Designing a minibinder against a Leptospira SH3b domain-containing protein

The site on this SH3b domain-containing protein from Leptospira posed a problem of mixed chemistry. One part was helical, with hydrophobic side chains lying among charged ones, and the other was built from strands and polar loops. A 65-residue minibinder had to cover the greasy surface while replacing the hydrogen bonds that polar groups give up on leaving water. All structures and outcomes here were computed by structure prediction, and none was measured.

Target sequence: MNRIAILLLFALLINCGPEIKTYDGERYGLVTNGVILRKEFEKNSERLRELTKGSIVILLGEVHKKPENNEKVTWYKIKSRSGFTGYAFGDYIKPLSLDIGKNELMLKQNKFEIRLKKQLSNMQKKELILLTNFLWMMLLI

Starting binder: MSFFEKVIEKYKKDKDNYPPEDVQEYLLKVLEEHSDELSEEEKKIILKILIELNKKVRKFIKENV

Predicted complex (target, then binder):
């Protein structure tokens, strides 16, 4: 009895080290608070870039620093839209479903383009003609 | 330093450090909220930057979405 309990306790202590999961497909995340993209999954690791609240990032994987799976990710491995890859603290990233992530990106871009067109319409006529040609080239369907 | 020069200095710093959509939002807000602090030529420069950023974001969307 005592020896069996000791063996069970020892088995629990052997399970240490981070659990790392790499995703098979593209996943998206929403930055819910400003967070630093870092080289390693450590809070004192080299800072690579800042991620702003509301940013959409590509999630490449997750790190659980404790072996126990409580379903909360400690760190995400992230690719920013500017191409930097690194790790961000998991409390500040909300995973999105693929459809939600795509829709959020498209919605933000459509809203931006509507606002940009409004600014173009406020310019003098001759300058608008030049910029409209560039905009049409960008928006070719 | 002029308001326009401050905007451009911030853009140059931010374009390599933040996602393109954050830089887009900043510059568009400058045009929407501070147009009276900019000459017509300065607005044209900011609009040209916004058009180029839009190309980058469309390329990212095409490649990843």
């Amino acid at each position: 009895m005592n020896r069996i309990a000791i063996l069970l306790l020892f088995a629990l202590l052997i399970n240490c080290g981070p659990e790392i999961k790499t995703y098979d497909g593209e996943r998206y995340g929403l930055v819910t608070n400003g967070v630093i993209l870092r080289k390693e999954f450590e809070k004192n690791s080299e800072r690579l870039r800042e991620l702003t609240k509301g940013s959409i990032v590509i999630l490449l994987g997750e790190v659980h620093k404790k072996p126990e799976n409580n379903e909360k990710v400690t760190w995400y491995k992230i690719k920013s839209r500017s191409g930097f890859t690194g790790y961000a603290f998991g409390d500040y990233i909300k995973p999105l479903s693929l459809d939600i992530g795509k829709n959020e990106l498209m919605l933000k871009q459509n809203k931006f383009e509507i606002r940009l067109k409004k600014q173009l319409s406020n310019m003098q006529k001759k300058e608008l003609i030049l910029l409209t040609n560039f905009l049409w080239m960008m928006l070719l369907i | 330093m002029s308001f326009f020069e401050k905007v451009i200095e911030k853009y140059k710093k931010d374009k390599d450090n933040y996602p393109p959509e954050d830089v887009q939002e900043y510059l568009l807000k400058v045009l929407e909220e501070h147009s009276d602090e900019l000459s017509e030529e300065e607005k044209k420069i900011i609009l040209k930057i916004l058009i180029e950023l839009n190309k980058k974001v469309r390329k990212f969307i095409k490649e990843n979405v």

Each design was made from the best design so far and compared with it, beginning with the starting binder.

1. The first design was E25H+L31F, in the binder's second helix. E25 had formed a salt bridge with target R115, and L31 had rested against target Q119. The predicted change in binding was a decrease, and the pair was dropped. The complex could not be modelled with confidence. Histidine lacks glutamate's negative charge and phenylalanine needs more room than leucine, so either could have been responsible.

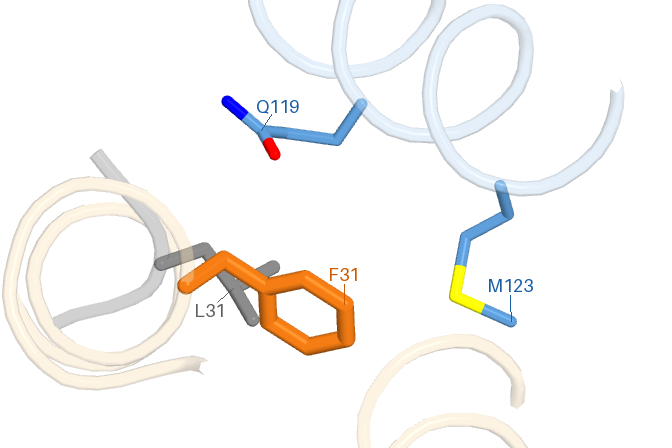
L31F near target Q119 and M123, with the old side chain in gray, the new one in orange and target residues in blue. Dashes in these pictures mark polar contacts in a single prediction; the text follows the consensus of the predictions, so the two can differ.

2. L47I+L50M+N54I altered the binder's third helix. L47 had touched target L120 and M123, L50 had touched target F112 and L116, and N54 had hydrogen-bonded to target Q109 and E113. Relative to the starting binder, this design was predicted to bind about equally well, and it was not kept. I47 added target L131, M50 retained only target L116, and I54 lay against target F112, E113 and M138. New hydrophobic contact may have offset the lost hydrogen bonds.

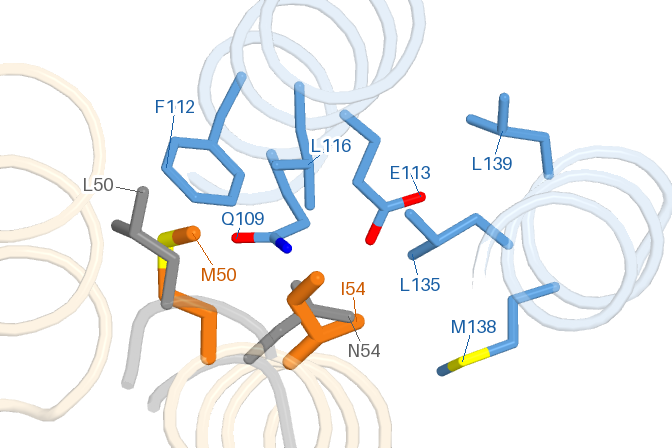
N54I and L50M beside target Q109, F112, E113, L116 and M138.

3. R58L replaced a third-helix arginine that had formed a salt bridge with target E113. With leucine in its place, predicted affinity held, and the starting binder remained the reference. L58 leaned on target Q109, while binder V57 lost its contact there. The salt bridge appeared dispensable, as ion pairs near solvent often are.

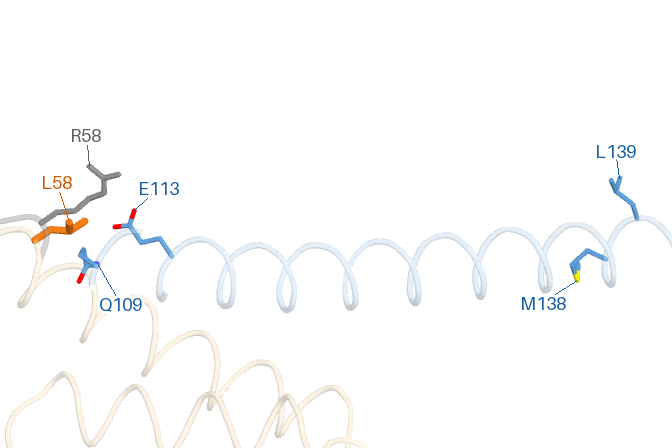
R58L with target Q109, E113, M138 and L139.

4. L50Y changed the third-helix leucine that sat against target F112 and L116. The substitution was expected to weaken binding and was discarded. No reliable binding geometry emerged. Since the flexible methionine had been tolerated here in design 2, the likely difficulty was fitting a rigid ring and its hydroxyl into a hydrophobic contact.

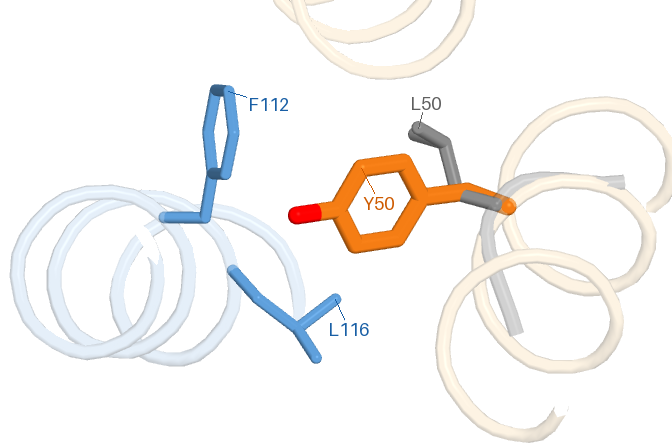
L50Y next to target F112 and L116.

5. I51T put a smaller, polar side chain at the next position of the helix, where isoleucine had only grazed target L116. For predicted binding, the substitution was inconsequential, and it was not retained. T51 made glancing contact with target L116 and L120, which suggested a position too peripheral for this change to matter.

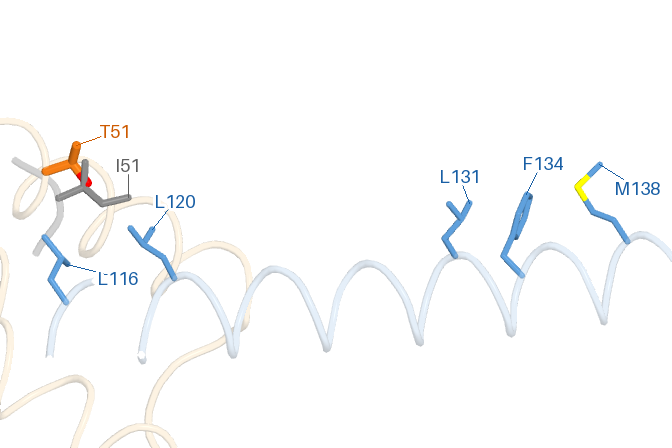
I51T facing target L116, L120, L131, F134 and M138.

6. N17E added a negative charge to the binder's first helix, where asparagine had lightly brushed target R49 and E50. The computed effect on binding was negligible, so N17 stayed. E17 hydrogen-bonded to target R49 through its own backbone. No salt bridge appeared, so the new charge seemed to go unused.

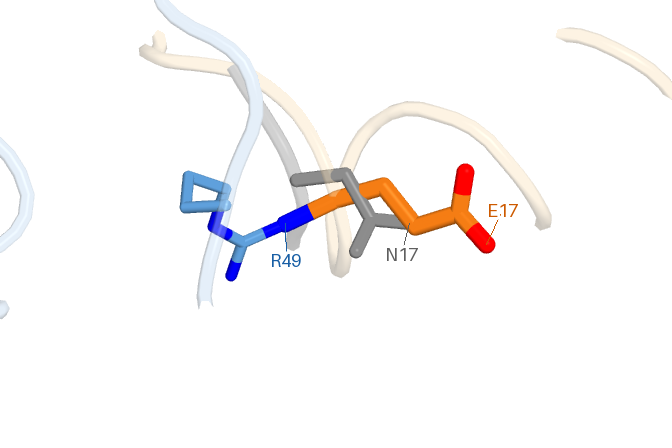
N17E beside target R49.

7. L47Y placed an aromatic ring where leucine had met target L120 and M123. Compared with the best design so far, it probably bound about the same, according to the prediction, and it was set aside. Y47 kept both partners and also reached target L116. This position apparently had room for a ring but gained little from one.

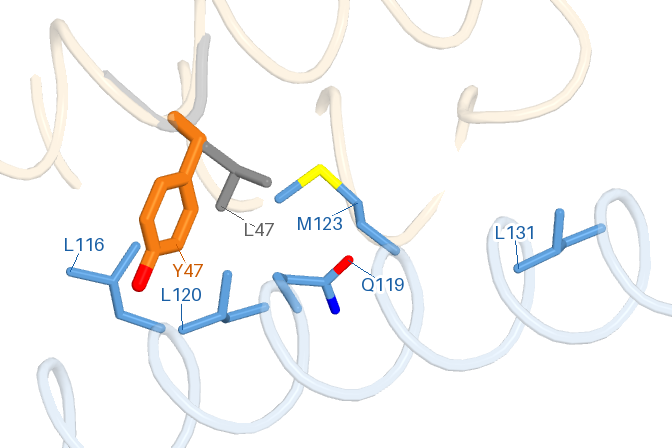
L47Y among target L116, Q119, L120, M123 and L131.

8. N54F replaced the asparagine that hydrogen-bonded to target Q109 and E113. When phenylalanine went in, predicted affinity fell sharply, and the design was rejected. Its placement on the target was uncertain. Isoleucine had removed the same hydrogen bonds in design 2 with no net cost, albeit alongside other substitutions, so the ring's bulk was the more plausible cause.

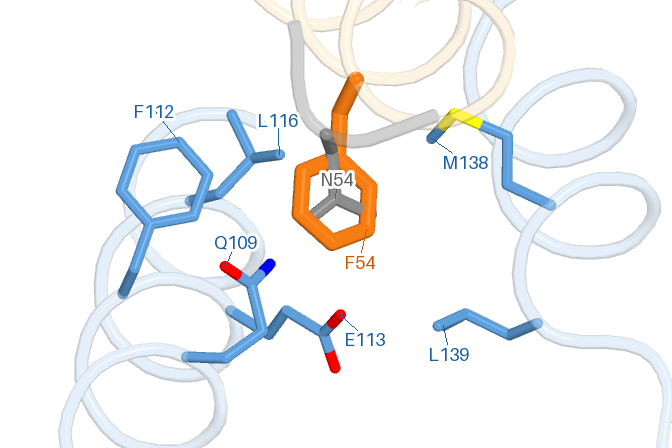
N54F laid onto the earlier design's pose, with target Q109, F112, E113 and L116.

9. Q24A shortened a second-helix glutamine that had lain against target F112. It was expected to improve binding, and it became the best design so far. A24 still touched target F112. Elsewhere, binder R58 settled against target E113, while binder L50 and V57 lost contact with target F112 and Q109, respectively. These shifts did not clearly explain the gain, although alanine favors helices and can meet an aromatic ring without burying a polar amide.

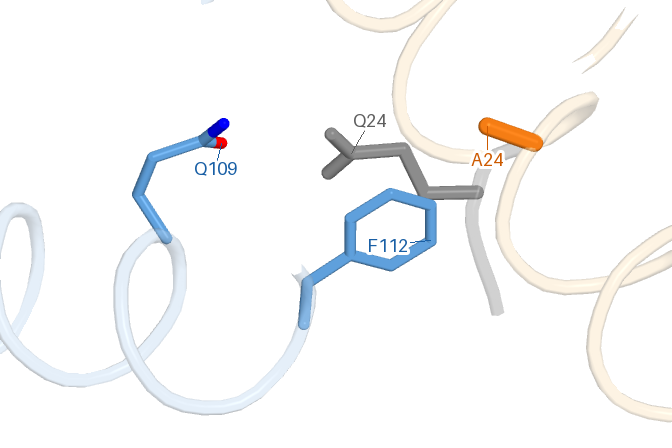
Q24A beside target Q109 and F112.

10. P19W+E21T+E25L changed the binder's first loop and second helix. P19 had skimmed target E50, L51 and S82, E21 had lain along target R81, and E25 had paired with target R115. For predicted binding, the combination was very harmful, and it was abandoned. There was no trustworthy model of the complex. Removing acids beside target arginines and forcing tryptophan against the target's loop were both plausible causes. This design and design 1 both lost E25, but neither isolated it.

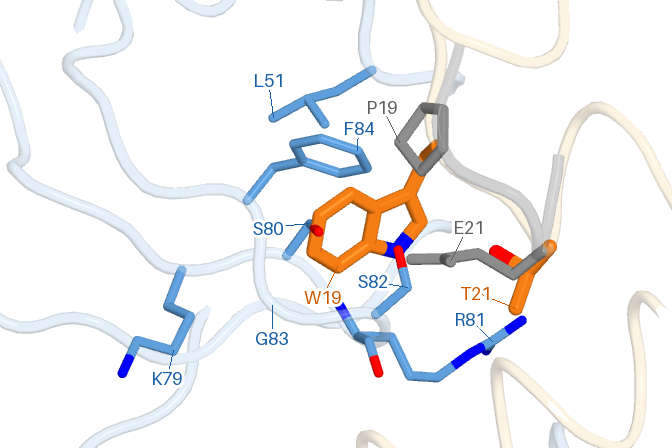
P19W and E21T laid onto the earlier design's pose, near target L51, S80, R81 and S82.

11. E21S+K29S+I61Y spanned the second and third helices. E21 had contacted target R81, K29 had been at the fringe of target R115, and I61 had nestled against target L105, M106 and Q109. The predicted result was a decrease in binding, so the Q24A design stood. S21 hydrogen-bonded to target R81, and S29 remained peripheral. Y61 hydrogen-bonded to target R81 and the backbone of target L105 but lost target M106. The new bonds may not have repaid the lost charge at 21 or the altered packing at 61.

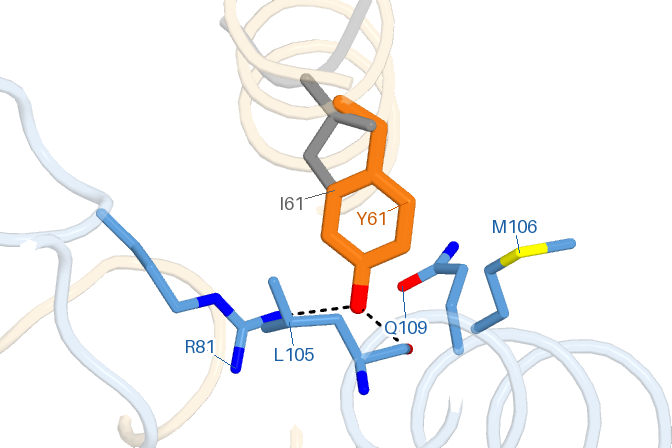
I61Y with target R81, L105, M106 and Q109.

12. In D22N+L47F, the second helix gave up an aspartate that had hydrogen-bonded to target T52, and the third a leucine touching target L120 and M123. Relative to the best design so far, the pair was predicted to bind far worse and was not kept. The binder could not be placed confidently. Tyrosine had been tolerated at 47, so suspicion fell on D22N, which swaps a charged hydrogen-bond acceptor for a neutral amide. It was never tested alone, however.

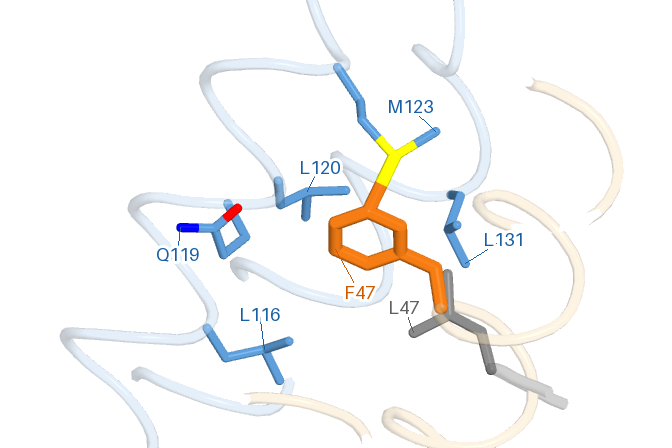
L47F among target L116, Q119, L120, M123 and L131.

13. D16E+P19D+L28I changed the first helix, the following loop and the second helix. The backbone of D16 had hydrogen-bonded to target R49, P19 had made only faint contact around target S82, and L28 had rested on target F112 and R115. With these substitutions, predicted affinity rose greatly, and all three were carried forward. E16 kept the backbone bond, and I28 added target L116. D19 hydrogen-bonded to target S80 and S82 and to the backbone of target R81 and S82. A compact carboxylate suits a loop lined with hydroxyl and amide donors, so P19D was the likeliest contributor, though its share was not isolated.

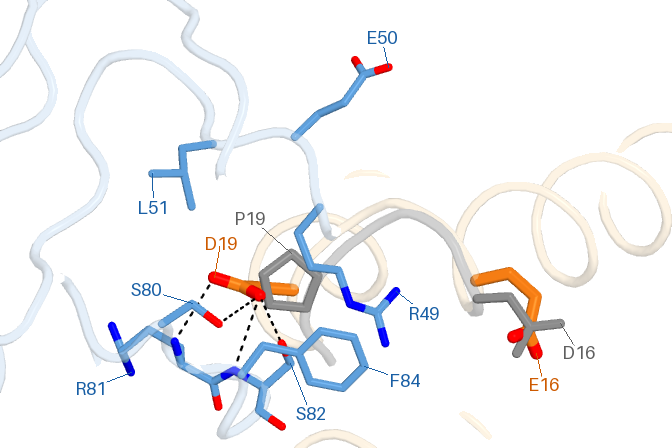
P19D and D16E with target R49, E50, S80, R81 and S82.

14. D19H+F60S replaced that aspartate, bonded into the target's S80 to S82 loop, and a third-helix phenylalanine that had covered target I58, S80 and R81. The pair was expected to weaken binding severely, and design 13 remained the best so far. H19 merely touched target S80, without the hydrogen bonds. S60 bonded to the backbone of target R81 but no longer reached target I58. Both the broken polar network and the lost aromatic surface could have contributed.

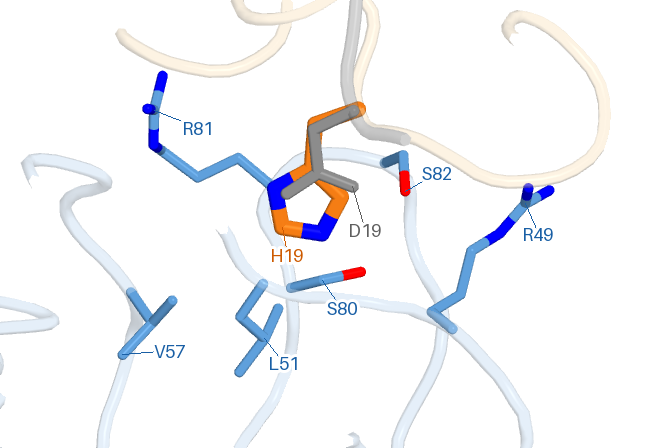
D19H near target R49, L51, S80, R81 and S82.

15. M1S changed the binder's N-terminal residue, which had no persistent contact with the target. It proved immaterial to predicted binding and was not adopted. Serine found no lasting partner either, as would be expected away from the interface.

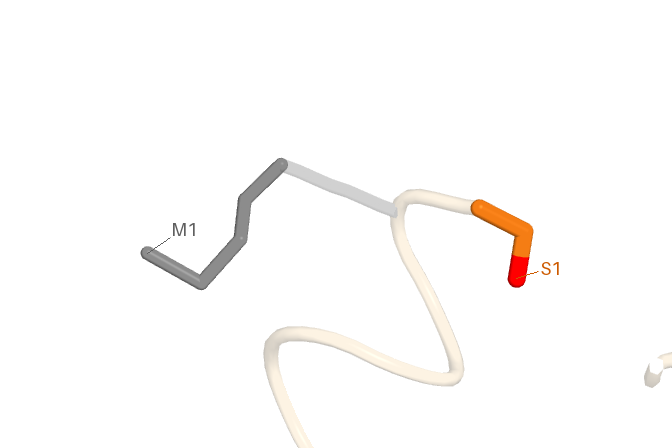
M1S, with the old binder laid onto the new pose and no target residue close enough to be drawn.

16. N17I+V57D made one position hydrophobic and another charged. N17 had shared a backbone-to-backbone hydrogen bond with target E50, and V57, in the third helix, had touched target Q109. The computed change in binding was an increase, and this became the best design so far. I17 kept the backbone bond and added packing against target E50, while D57 formed a salt bridge with target R81. Either the extra buried surface or the new charge pairing might have supplied the gain.

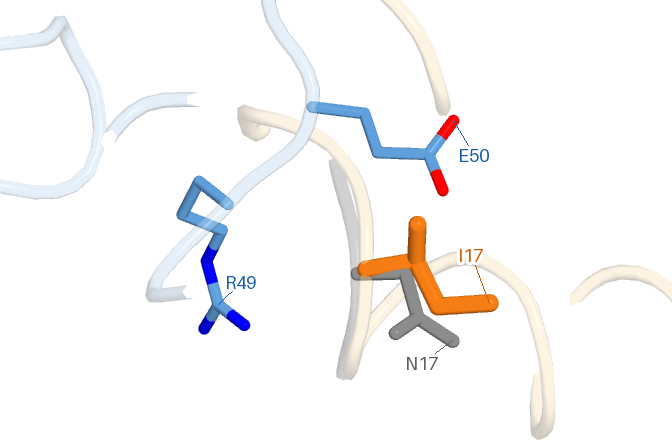
N17I beside target R49 and E50.

17. L47V shortened the leucine that now touched target Q119, L120 and M123. Against the best design so far, it was predicted to bind much the same, and leucine was retained. V47 lost target Q119 but kept L120 and M123. Isoleucine and tyrosine had kept those partners too, suggesting that covering them mattered more than exact shape.

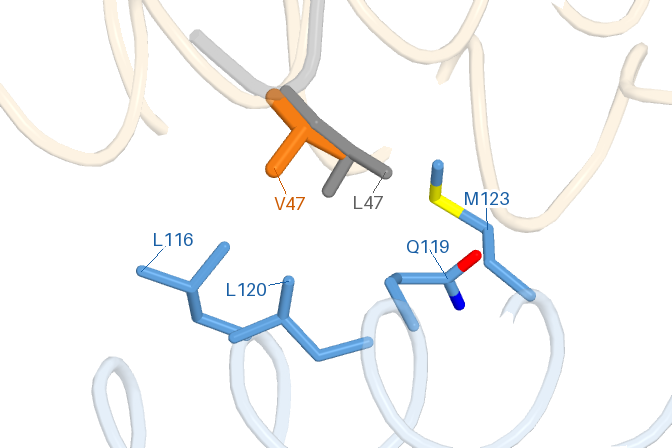
L47V with target L116, Q119, L120 and M123.

18. L31K+V65Y replaced the second-helix leucine against target Q119 and the C-terminal valine against target K102. Once these were introduced, predicted affinity dropped steeply, and the pair was rejected. K31 hydrogen-bonded to target Q119. Y65 touched target K102 and M106, with hydrogen bonds involving target E26 and the K102 backbone. Meanwhile, binder I17 lost its backbone bond to target E50, and binder D19 its bond to target S80. The local gains may have come at the price of shifting the binder out of its fit elsewhere.

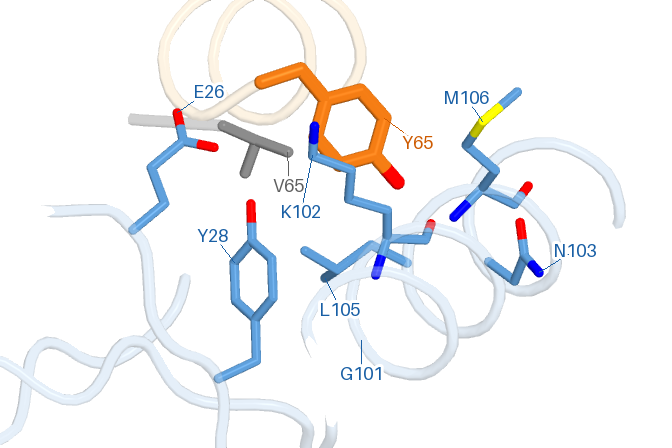
V65Y near target E26, Y28, K102, L105 and M106.

The best design overall was design 16, which carried D16E+N17I+P19D+Q24A+L28I+V57D and was predicted to bind far better than the starting binder, with a confidently modelled interface.

Final binder: MSFFEKVIEKYKKDKEIYDPEDVAEYLIKVLEEHSDELSEEEKKIILKILIELNKKDRKFIKENV

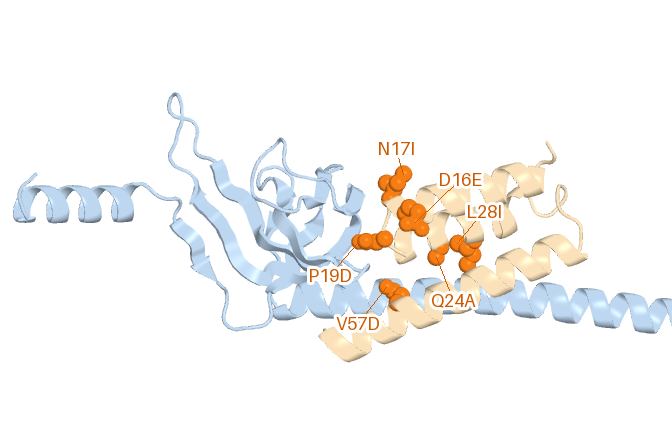
The whole final complex, with the target in pale blue, the binder in pale orange and side chains that differ from the start as orange spheres.

On the target's polar side, the predictions favored acidic binder residues: D19 in the S80 to S82 loop, D22 at T52, and E21 and D57 at R81. Binder positions 16 and 17 held target R49 and E50 through backbone bonds, and F60 covered target I58. Along the target's helical surface, the predictions favored alanine at 24 and aliphatic residues at 28 and 50 around target F112 and L116, with E25 and E32 paired to target R115. L31 and I61 extended this packing, and N54 bonded to target Q109 and E113. Much of this evidence came from combined substitutions, so individual contributions remained uncertain.

Binder positions 1, 47, 51 and 58 tolerated change. The clearest things to avoid were aromatic rings at 50 and 54. Designs that put a ring at 19, replaced L31, or removed the acid at 21, 22 or 25 were also predicted to bind worse, always in company with other substitutions. Overall, the predictions favored compact hydrophobic side chains against the target's helix and carboxylates facing its arginines and serine-rich loop.